# Designing a minibinder against a muconolactone isomerase domain

The target is a muconolactone isomerase domain-containing protein from a Myxococcales bacterium, possibly a single domain of it.

Target sequence: MRFLVISRQKPGLNDTQKQGLYQAVTAFHTNPGAVKVEADYALADRSGSYSVVDVPDRATLDAKMAAFAPFVTTEVLEVMPAAQG

Starting binder, 92 residues: SVKAIIVEDFEILMGGVGMDKESMKDFLKVVMEEFNDESILKELLKVAKKQLKEFKKLLKEDKDLSKKERDILKMKIEAAEAAIEILEAELQ

Here is the predicted structure of the unmutated complex.
């Protein structure tokens, strides 16, 4: 299943919490598990990201996103390649 | 598995610098609301108790810690204690 994941940094994070977010991002890239990142774009102002991921099921994505819950808000949209229409 | 993902990521988050008491509450709220699985909560409780013991041991026994490192450990201890309280209340 393929999803667009839109993530925004929560307002009011202090510097320690921002460092925690960066550590969570690093841990994810070190061990993404069954999540295949097909595209990953940080916003230029570093306030968030847009990612396209391929996962076995939604529950796997939700479990991986739980680690980011203290630091980001997230919107998840199921997507498909536009040419498959 | 979903359980393995959540437990492994919890261990990583507890070992980091940004998991304070309020962030711990945010994480556990998501886990309880979205997964509602007693088996997951029991494993998180085991991890939190194990890590609390290690953090307290390190704070007591490591004499080379800087003030910043000590403050981070105290924050981790408070977060772990909050996690245990929340998890035990939910598992009651």
């Amino acid at each position: 299943m393929r999803f667009l994941v839109i993530s925004r940094q929560k307002p009011g994070l202090n510097d320690t919490q921002k460092q925690g977010l960066y550590q969570a991002v690093t841990a994810f890239h070190t061990n993404p598990g069954a999540v295949k990142v097909e595209a990953d774009y940080a916003l230029a102002d570093r306030s968030g990201s847009y990612s396209v991921v391929d996962v076995p099921d939604r529950a796997t994505l939700d479990a991986k996103m739980a680690a980011f819950a203290p630091f980001v808000t997230t919107e998840v949209l199921e997507v498909m390649p536009a040419a498959q229409g | 598995s979903v359980k393995a993902i959540i437990v492994e990521d919890f261990e990583i988050l507890m070992g980091g610098v940004g998991m304070d008491k309020e962030s711990m509450k945010d994480f556990l709220k998501v886990v309880m609301e979205e997964f509602n699985d007693e088996s997951i909560l029991k494993e998180l409780l085991k991890v939190a108790k194990k890590q609390l013991k290690e953090f307290k041991k390190l704070l007591k026994e490591d004499k080379d810690l800087s003030k910043k490192e000590r403050d981070i450990l105290k924050m981790k201890i408070e977060a772990a204690e909050a996690a245990i309280e929340i998890l035990e209340a939910e598992l009651q």

Binder helices 1 and 2 lie against an alanine-rich helical surface formed by target Ala59, Ala63, Ala66, Ala67, Ala69 and Pro70. Target Lys10, Asp62 and Lys64 add charges to the site, and the loop between the two binder helices reaches target Gln19 and Gln23.

All structures and binding outcomes here are computed, not measured. Each step mutates the binder and is compared with the best design so far.

## 1. Positions 5 and 26

The first variant has lysine in place of Ile5, which rests against target Ala63 and Lys64, and phenylalanine in place of Asp26, which forms a salt bridge with target Lys10 and touches Pro70. The pair is expected to reduce affinity greatly and is dropped. No reliable binding arrangement emerges, perhaps because a charge enters a nonpolar contact while a salt bridge disappears.

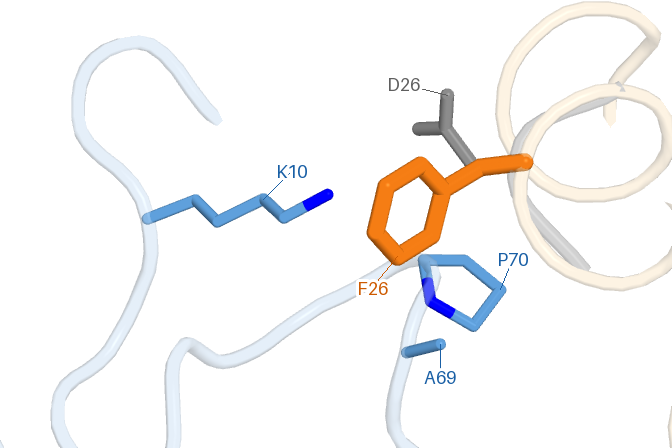
Phenylalanine (orange) in place of Asp26 (gray), overlaid on the earlier pose, with target Lys10, Ala69 and Pro70 (blue). These views use one predicted model apiece and draw its polar contacts as dashes; the description keeps to bonds found in a majority of the models.

## 2. Positions 6, 8, 9 and 26

This step puts tryptophan in place of Ile6, valine in place of Glu8, alanine in place of Asp9 and tyrosine in place of Asp26. Ile6 touches target Ala63, Glu8 grazes target Asn31, and the aspartates pair with target Lys64 and Lys10. Expected affinity falls sharply, so the starting design stays. The binder's placement is uncertain; losing two salt bridges and crowding Ala63 are both plausible causes.

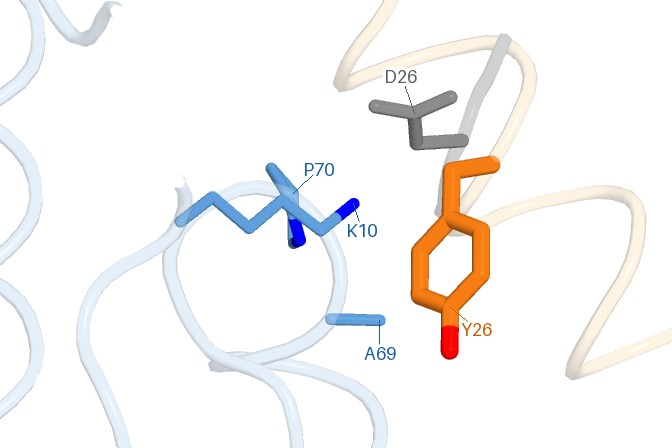
Tyrosine in place of Asp26, overlaid on the earlier pose beside target Lys10, Ala69 and Pro70.

## 3. Positions 2 and 35

Lysine goes in place of Val2, which contacts target Ala59 and Ala63, and tryptophan in place of Phe35, which contacts target Asp62 and Ala63. A large predicted reduction in affinity rules them out. The complex is not modelled with confidence, and added charge or bulk may fit poorly around Ala63.

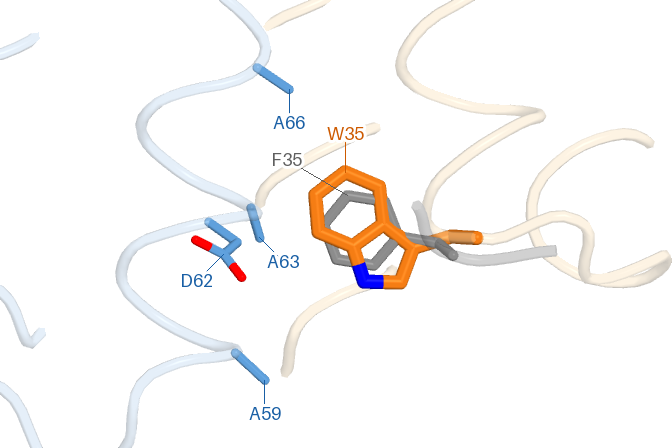
Tryptophan in place of Phe35, with target Ala59, Asp62, Ala63 and Ala66.

## 4. Positions 17 and 23

Here proline stands in place of both Val17 and Ser23. The loop valine touches target Gln19 and makes a backbone hydrogen bond to Gln23, while the serine lies against target Pro70. Together they are expected to enhance affinity, and both are carried forward.

The prolines keep the Gln19 and Pro70 contacts, and the backbone hydrogen bond to target Gln23 now comes from binder Ile12. Proline restricts backbone motion, so one or both may steady the loop and the start of helix 2.

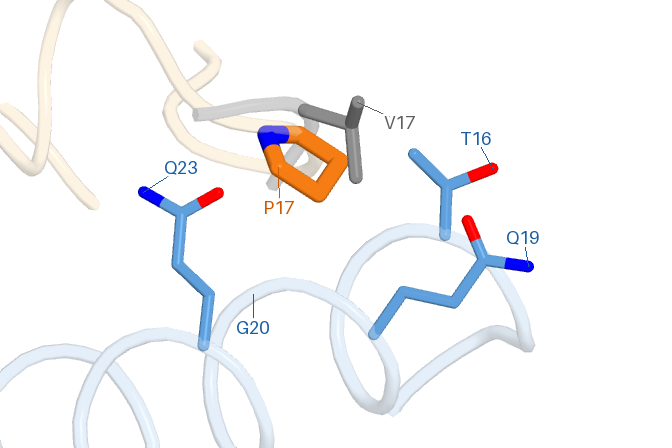
Proline in place of Val17, with target Thr16, Gln19, Gly20 and Gln23.

## 5. Positions 5 and 35

Lysine in place of Ile5 accompanies aspartate in place of Phe35. Between them, the old residues cover target Asp62, Ala63 and Lys64. The variant is expected to have much lower affinity and is discarded. It finds no dependable pose, possibly because two hydrophobic contacts become charged, one with an acid beside target Asp62.

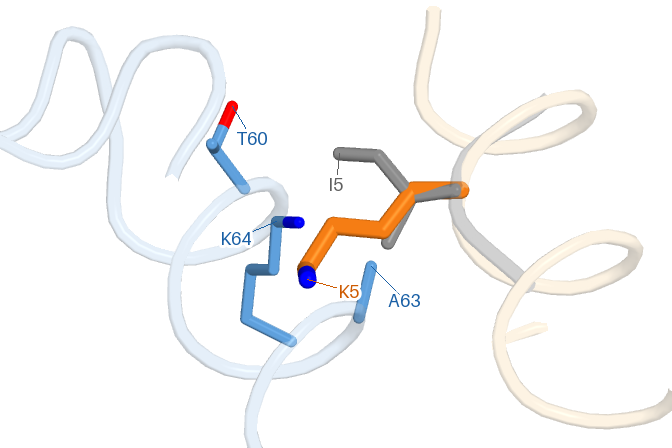
Lysine in place of Ile5, overlaid on the earlier pose near target Thr60, Ala63 and Lys64.

## 6. Positions 9 and 35

The mutations are glutamate in place of Asp9, now resting on target Ala67, and tyrosine in place of Phe35, beside target Asp62 and Ala63. They are expected to reduce affinity severely, and neither is kept. The binding geometry is uncertain, so contacts cannot explain why such conservative changes cost so much.

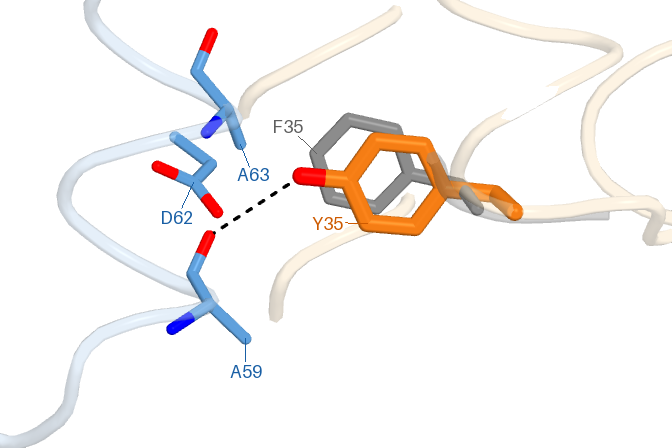
Tyrosine in place of Phe35, with target Ala59, Asp62 and Ala63.

## 7. Positions 13 and 17

This variant carries isoleucine in place of Leu13, which touches target Ala67, and threonine in place of Pro17, which touches target Gln19. Predicted affinity drops steeply, and the pair is set aside.

Ile13 still meets Ala67, Thr17 hydrogen-bonds to Gln19, and binder Asp9 trades target Ala67 for a salt bridge with Lys64. Binder Ile12 loses its bond to target Gln23. A looser loop, or a beta-branched residue in the helix, may outweigh the contacts gained.

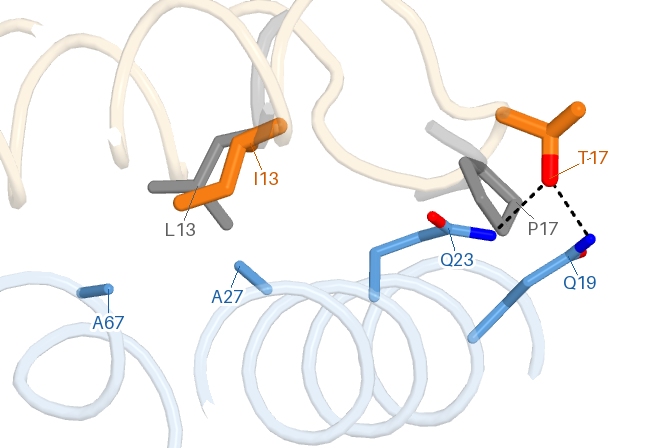
Threonine in place of Pro17 and isoleucine in place of Leu13, with the old binder overlaid on the new pose by target Gln19, Gln23, Ala27 and Ala67.

## 8. Positions 6, 9, 12 and 13

Helix 1 receives leucine in place of Ile6, arginine in place of Asp9, valine in place of Ile12 and aspartate in place of Leu13. The old residues contact target Ala63, Ala67, Gln23 and Ala67, respectively. The set is expected to reduce affinity greatly and is rejected. No convincing complex forms, and two new charged side chains near Ala67 are a possible cause.

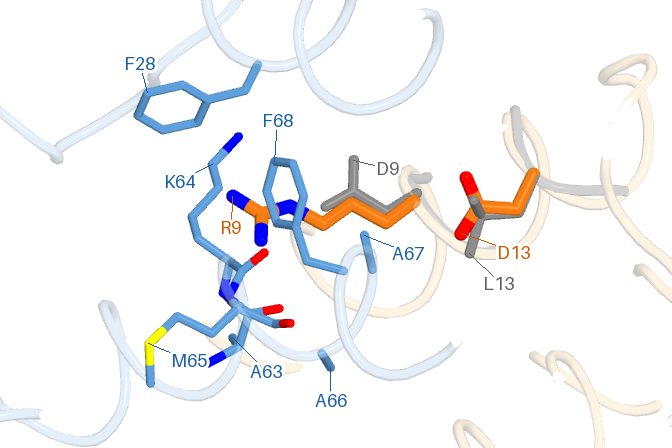
Arginine in place of Asp9 and aspartate in place of Leu13, overlaid on the earlier pose with target Phe28 and Ala63 through Phe68.

## 9. Positions 17 and 34

Serine goes in place of Pro17, next to target Gln19, and lysine in place of Glu34, which sits near the like-charged target Asp62. Reduced affinity is expected, so neither stays. Ser17 only brushes the target, and Lys34 finds another like charge in target Arg58. Despite gains elsewhere, the variant may weaken the loop contact while merely exchanging one repulsion for another.

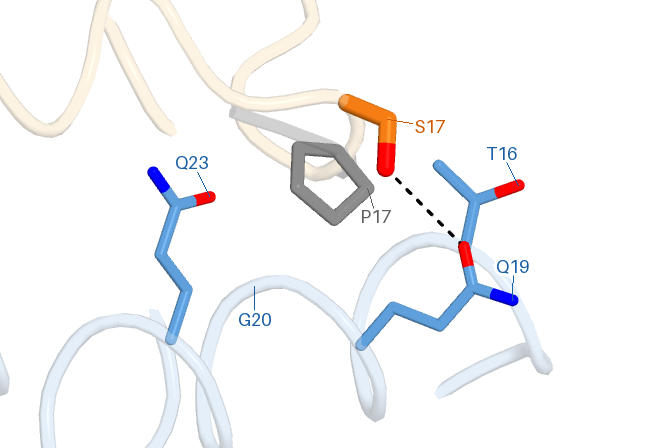
Serine in place of Pro17, with target Thr16, Gln19, Gly20 and Gln23.

## 10. Positions 9 and 34

Asparagine is tried in place of both Asp9, on target Ala67, and Glu34, near target Asp62. This is expected to reduce affinity and is not adopted. Asn9 adds a hydrogen bond to the target Ala63 backbone, and Asn34 hardly reaches Asp62. Binder Met19 and Phe27 lose contacts while Glu8 and Leu13 gain some, leaving no clear explanation.

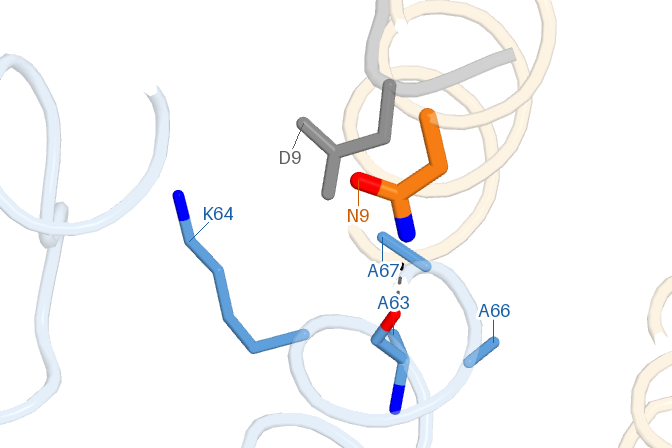
Asparagine in place of Asp9, with target Ala63, Lys64, Ala66 and Ala67.

## 11. Positions 9 and 34

At the same contacts with target Ala67 and Asp62, serine goes in place of Asp9 and methionine in place of Glu34. The predicted loss of affinity is large, and both are dropped. Ser9 keeps the Ala67 contact and Met34 lies against Asp62, so the contacts do not account for the loss.

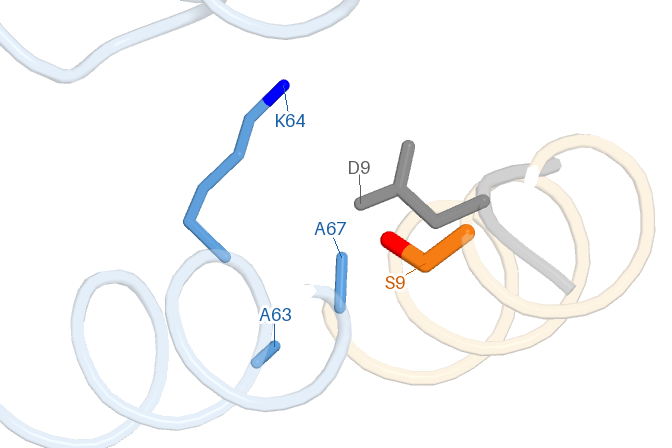
Serine in place of Asp9, with target Ala63, Lys64 and Ala67.

## 12. Positions 12 and 27

This step has lysine in place of Ile12, whose backbone bonds to target Gln23, and leucine in place of Phe27, which covers target Ala66 and Ala67. Affinity is expected to be far lower, and the old residues stay. The pose is unreliable. Leucine may cover the alanines less well, or lysine may disturb a nonpolar face.

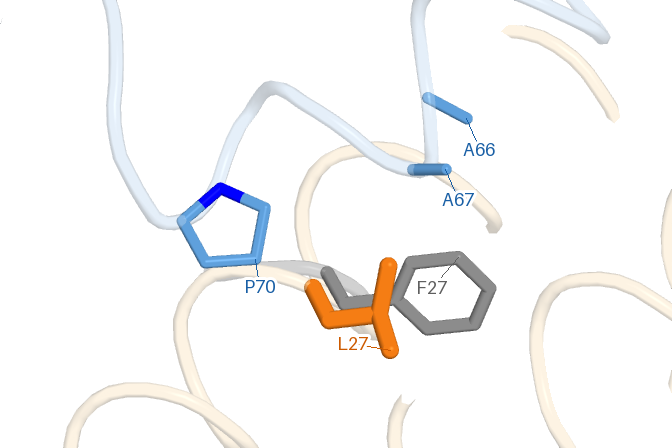
Leucine in place of Phe27, overlaid on the earlier pose with target Ala66, Ala67 and Pro70.

## 13. Positions 6 and 17

Threonine in place of Ile6, which touches target Ala63, joins leucine in place of Pro17, which touches target Gln19. The combination is expected to reduce affinity sharply and is abandoned. Without a trustworthy pose, lost hydrophobic contact and a more flexible loop are only candidate reasons.

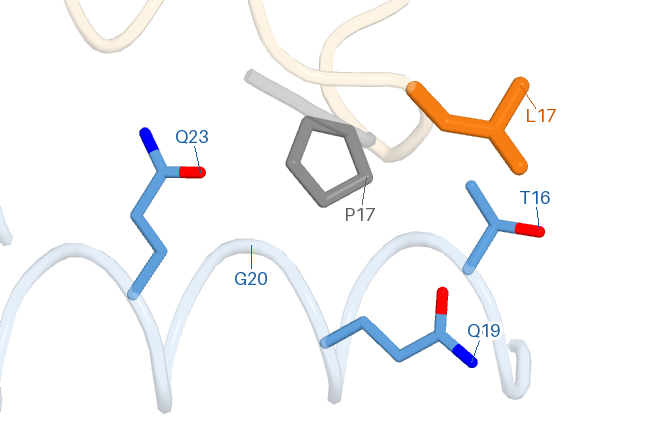
Leucine in place of Pro17, overlaid on the earlier pose with target Thr16, Gln19, Gly20 and Gln23.

## 14. Positions 2, 9, 23 and 41

The variant has isoleucine in place of Val2, glutamine in place of Asp9, methionine in place of Pro23 and glutamate in place of Leu41. On the target, Val2 touches Ala59 and Ala63, Asp9 touches Ala67, and Pro23 touches Pro70. Leu41, in binder helix 3, makes no lasting target contact. Enhanced affinity is expected, and all four are carried forward.

Ile2 keeps the same partners. Gln9 lies along target Lys64, Ala66 and Ala67 and hydrogen-bonds to the Ala67 backbone, while Met23 reaches target Gln17, Pro70 and Phe71. Binder Leu13 also gains Pro70 and Phe71, although Ile12 loses its hydrogen bond and Met19 and Phe27 give up some packing. Longer uncharged side chains may cover this surface better, but no single mutation can be credited.

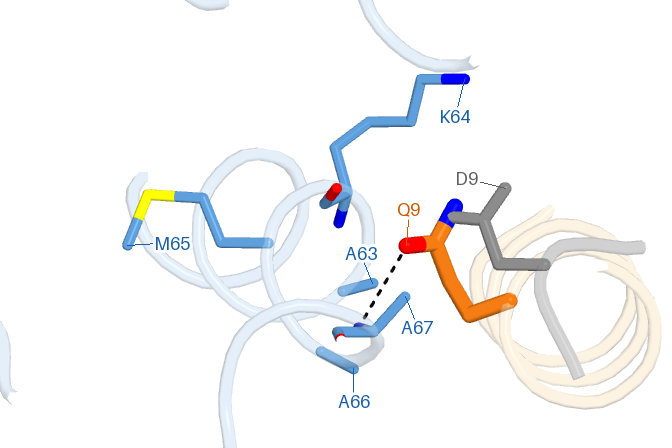
Glutamine in place of Asp9, with target Ala63 through Ala67.

## 15. Positions 15 and 26

Tryptophan goes in place of both Gly15, which skims target Gln23, and Asp26, which pairs with target Lys10 and touches Pro70. The change is expected to reduce affinity and is not kept. Trp15 gains no further contact, and Trp26 retains only Pro70. The missing salt bridge is a likely contributor.

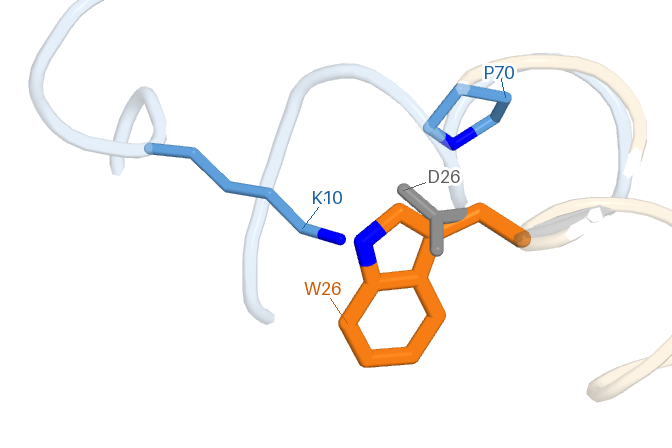
Tryptophan in place of Asp26, with target Lys10 and Pro70.

## 16. Positions 9 and 35

Glutamate in place of Gln9, which bonds to the target Ala67 backbone, comes with tyrosine in place of Phe35, on target Asp62 and Ala63. A steep fall in expected affinity leaves the best design so far unchanged.

Glu9 gains a salt bridge with target Lys64 but loses the backbone bond and the Ala66 contact. Tyr35 hydrogen-bonds to the backbone of target Ala59 and Ala63. These polar contacts may not repay the cost of stripping water from the new groups.

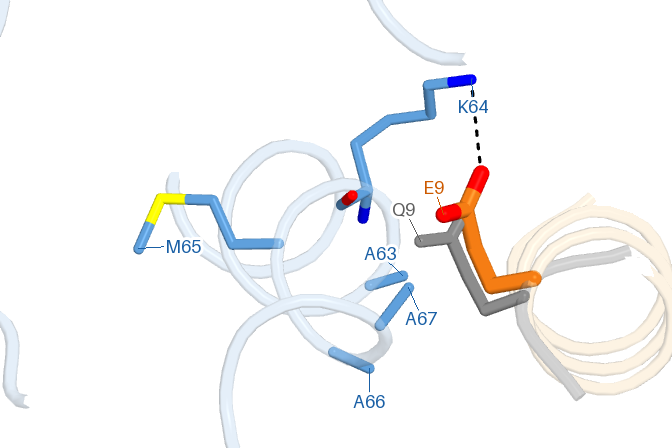
Glutamate in place of Gln9, with target Ala63 through Ala67.

## 17. Positions 20 and 51

The mutations are asparagine in place of Asp20, a loop residue grazing target Gln17, and phenylalanine in place of Gln51, a helix 3 residue without stable target contact. They are expected to enhance affinity, and both are retained. Their contacts are unchanged and do not explain the gain, which might arise within the binder's own fold.

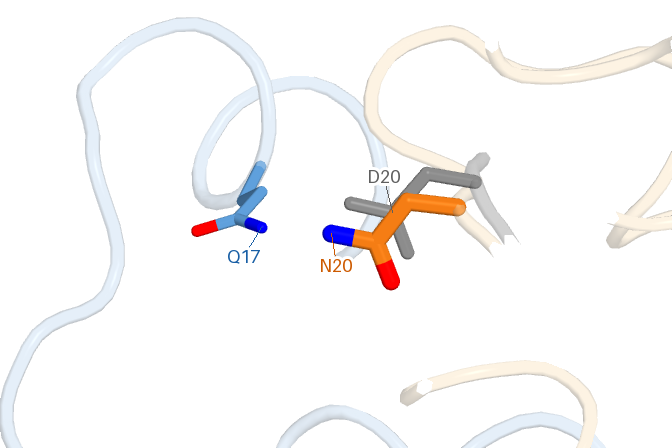
Asparagine in place of Asp20, with target Gln17.

## 18. Positions 12 and 86

Threonine goes in place of Ile12, which rests on target Ala24 and Ala27, and valine in place of Ile86, a helix 4 residue with no persistent target contact. Expected affinity is essentially unchanged, and neither is adopted. Thr12 keeps only Ala24, suggesting that the Ala27 contact is not critical.

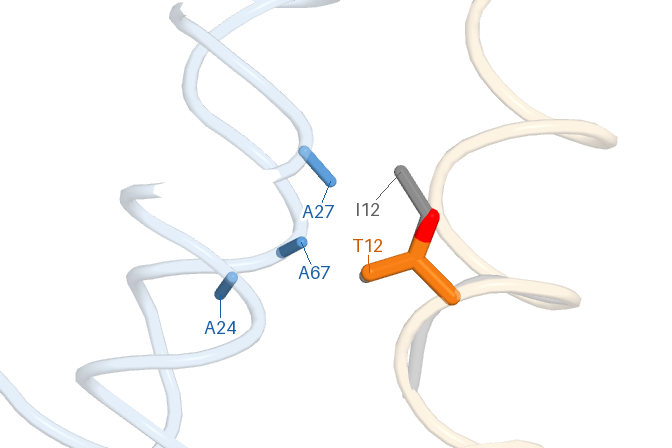
Threonine in place of Ile12, with target Ala24, Ala27 and Ala67.

## The best design

The best design overall comes from step 17. It differs from the start by Ile2, Gln9, Pro17, Asn20, Met23, Glu41 and Phe51, which together are expected to enhance affinity greatly. Its interface is predicted with confidence.

Final binder: SIKAIIVEQFEILMGGPGMNKEMMKDFLKVVMEEFNDESIEKELLKVAKKFLKEFKKLLKEDKDLSKKERDILKMKIEAAEAAIEILEAELQ

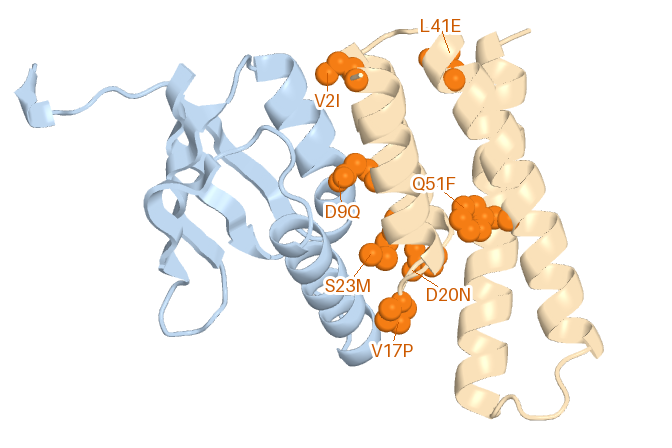
The final complex, with the target pale blue, the binder pale orange and side chains that differ from the start as orange spheres.

## What this target wants from a binder

The predictions favor hydrophobic side chains over the target's alanines, whose small size lets a helix approach closely. Binder Ile2, Ile5, Ile6 and Phe35 surround target Ala63, while Phe27 and Val30 cover target Ala66 and Ala69. Binder Leu13 and Met23 meet target Pro70 and Phe71. Position 12, against target Ala24, appears to accept isoleucine or threonine.

They also favor neutral glutamine at binder position 9 to bond with the target Ala67 backbone, aspartate at 26 to pair with target Lys10, and proline at 17 against target Gln19 and Gly20.

Variants fare poorly when they put charges into the hydrophobic contacts, place an aromatic ring at 26, or replace Phe35 or Pro17. Every variant replacing Glu34 also loses predicted affinity, despite that residue's closeness to target Asp62, and an added hydrogen bond or salt bridge does not guarantee a gain. Because every step combines mutations, these preferences are inferences rather than isolated effects.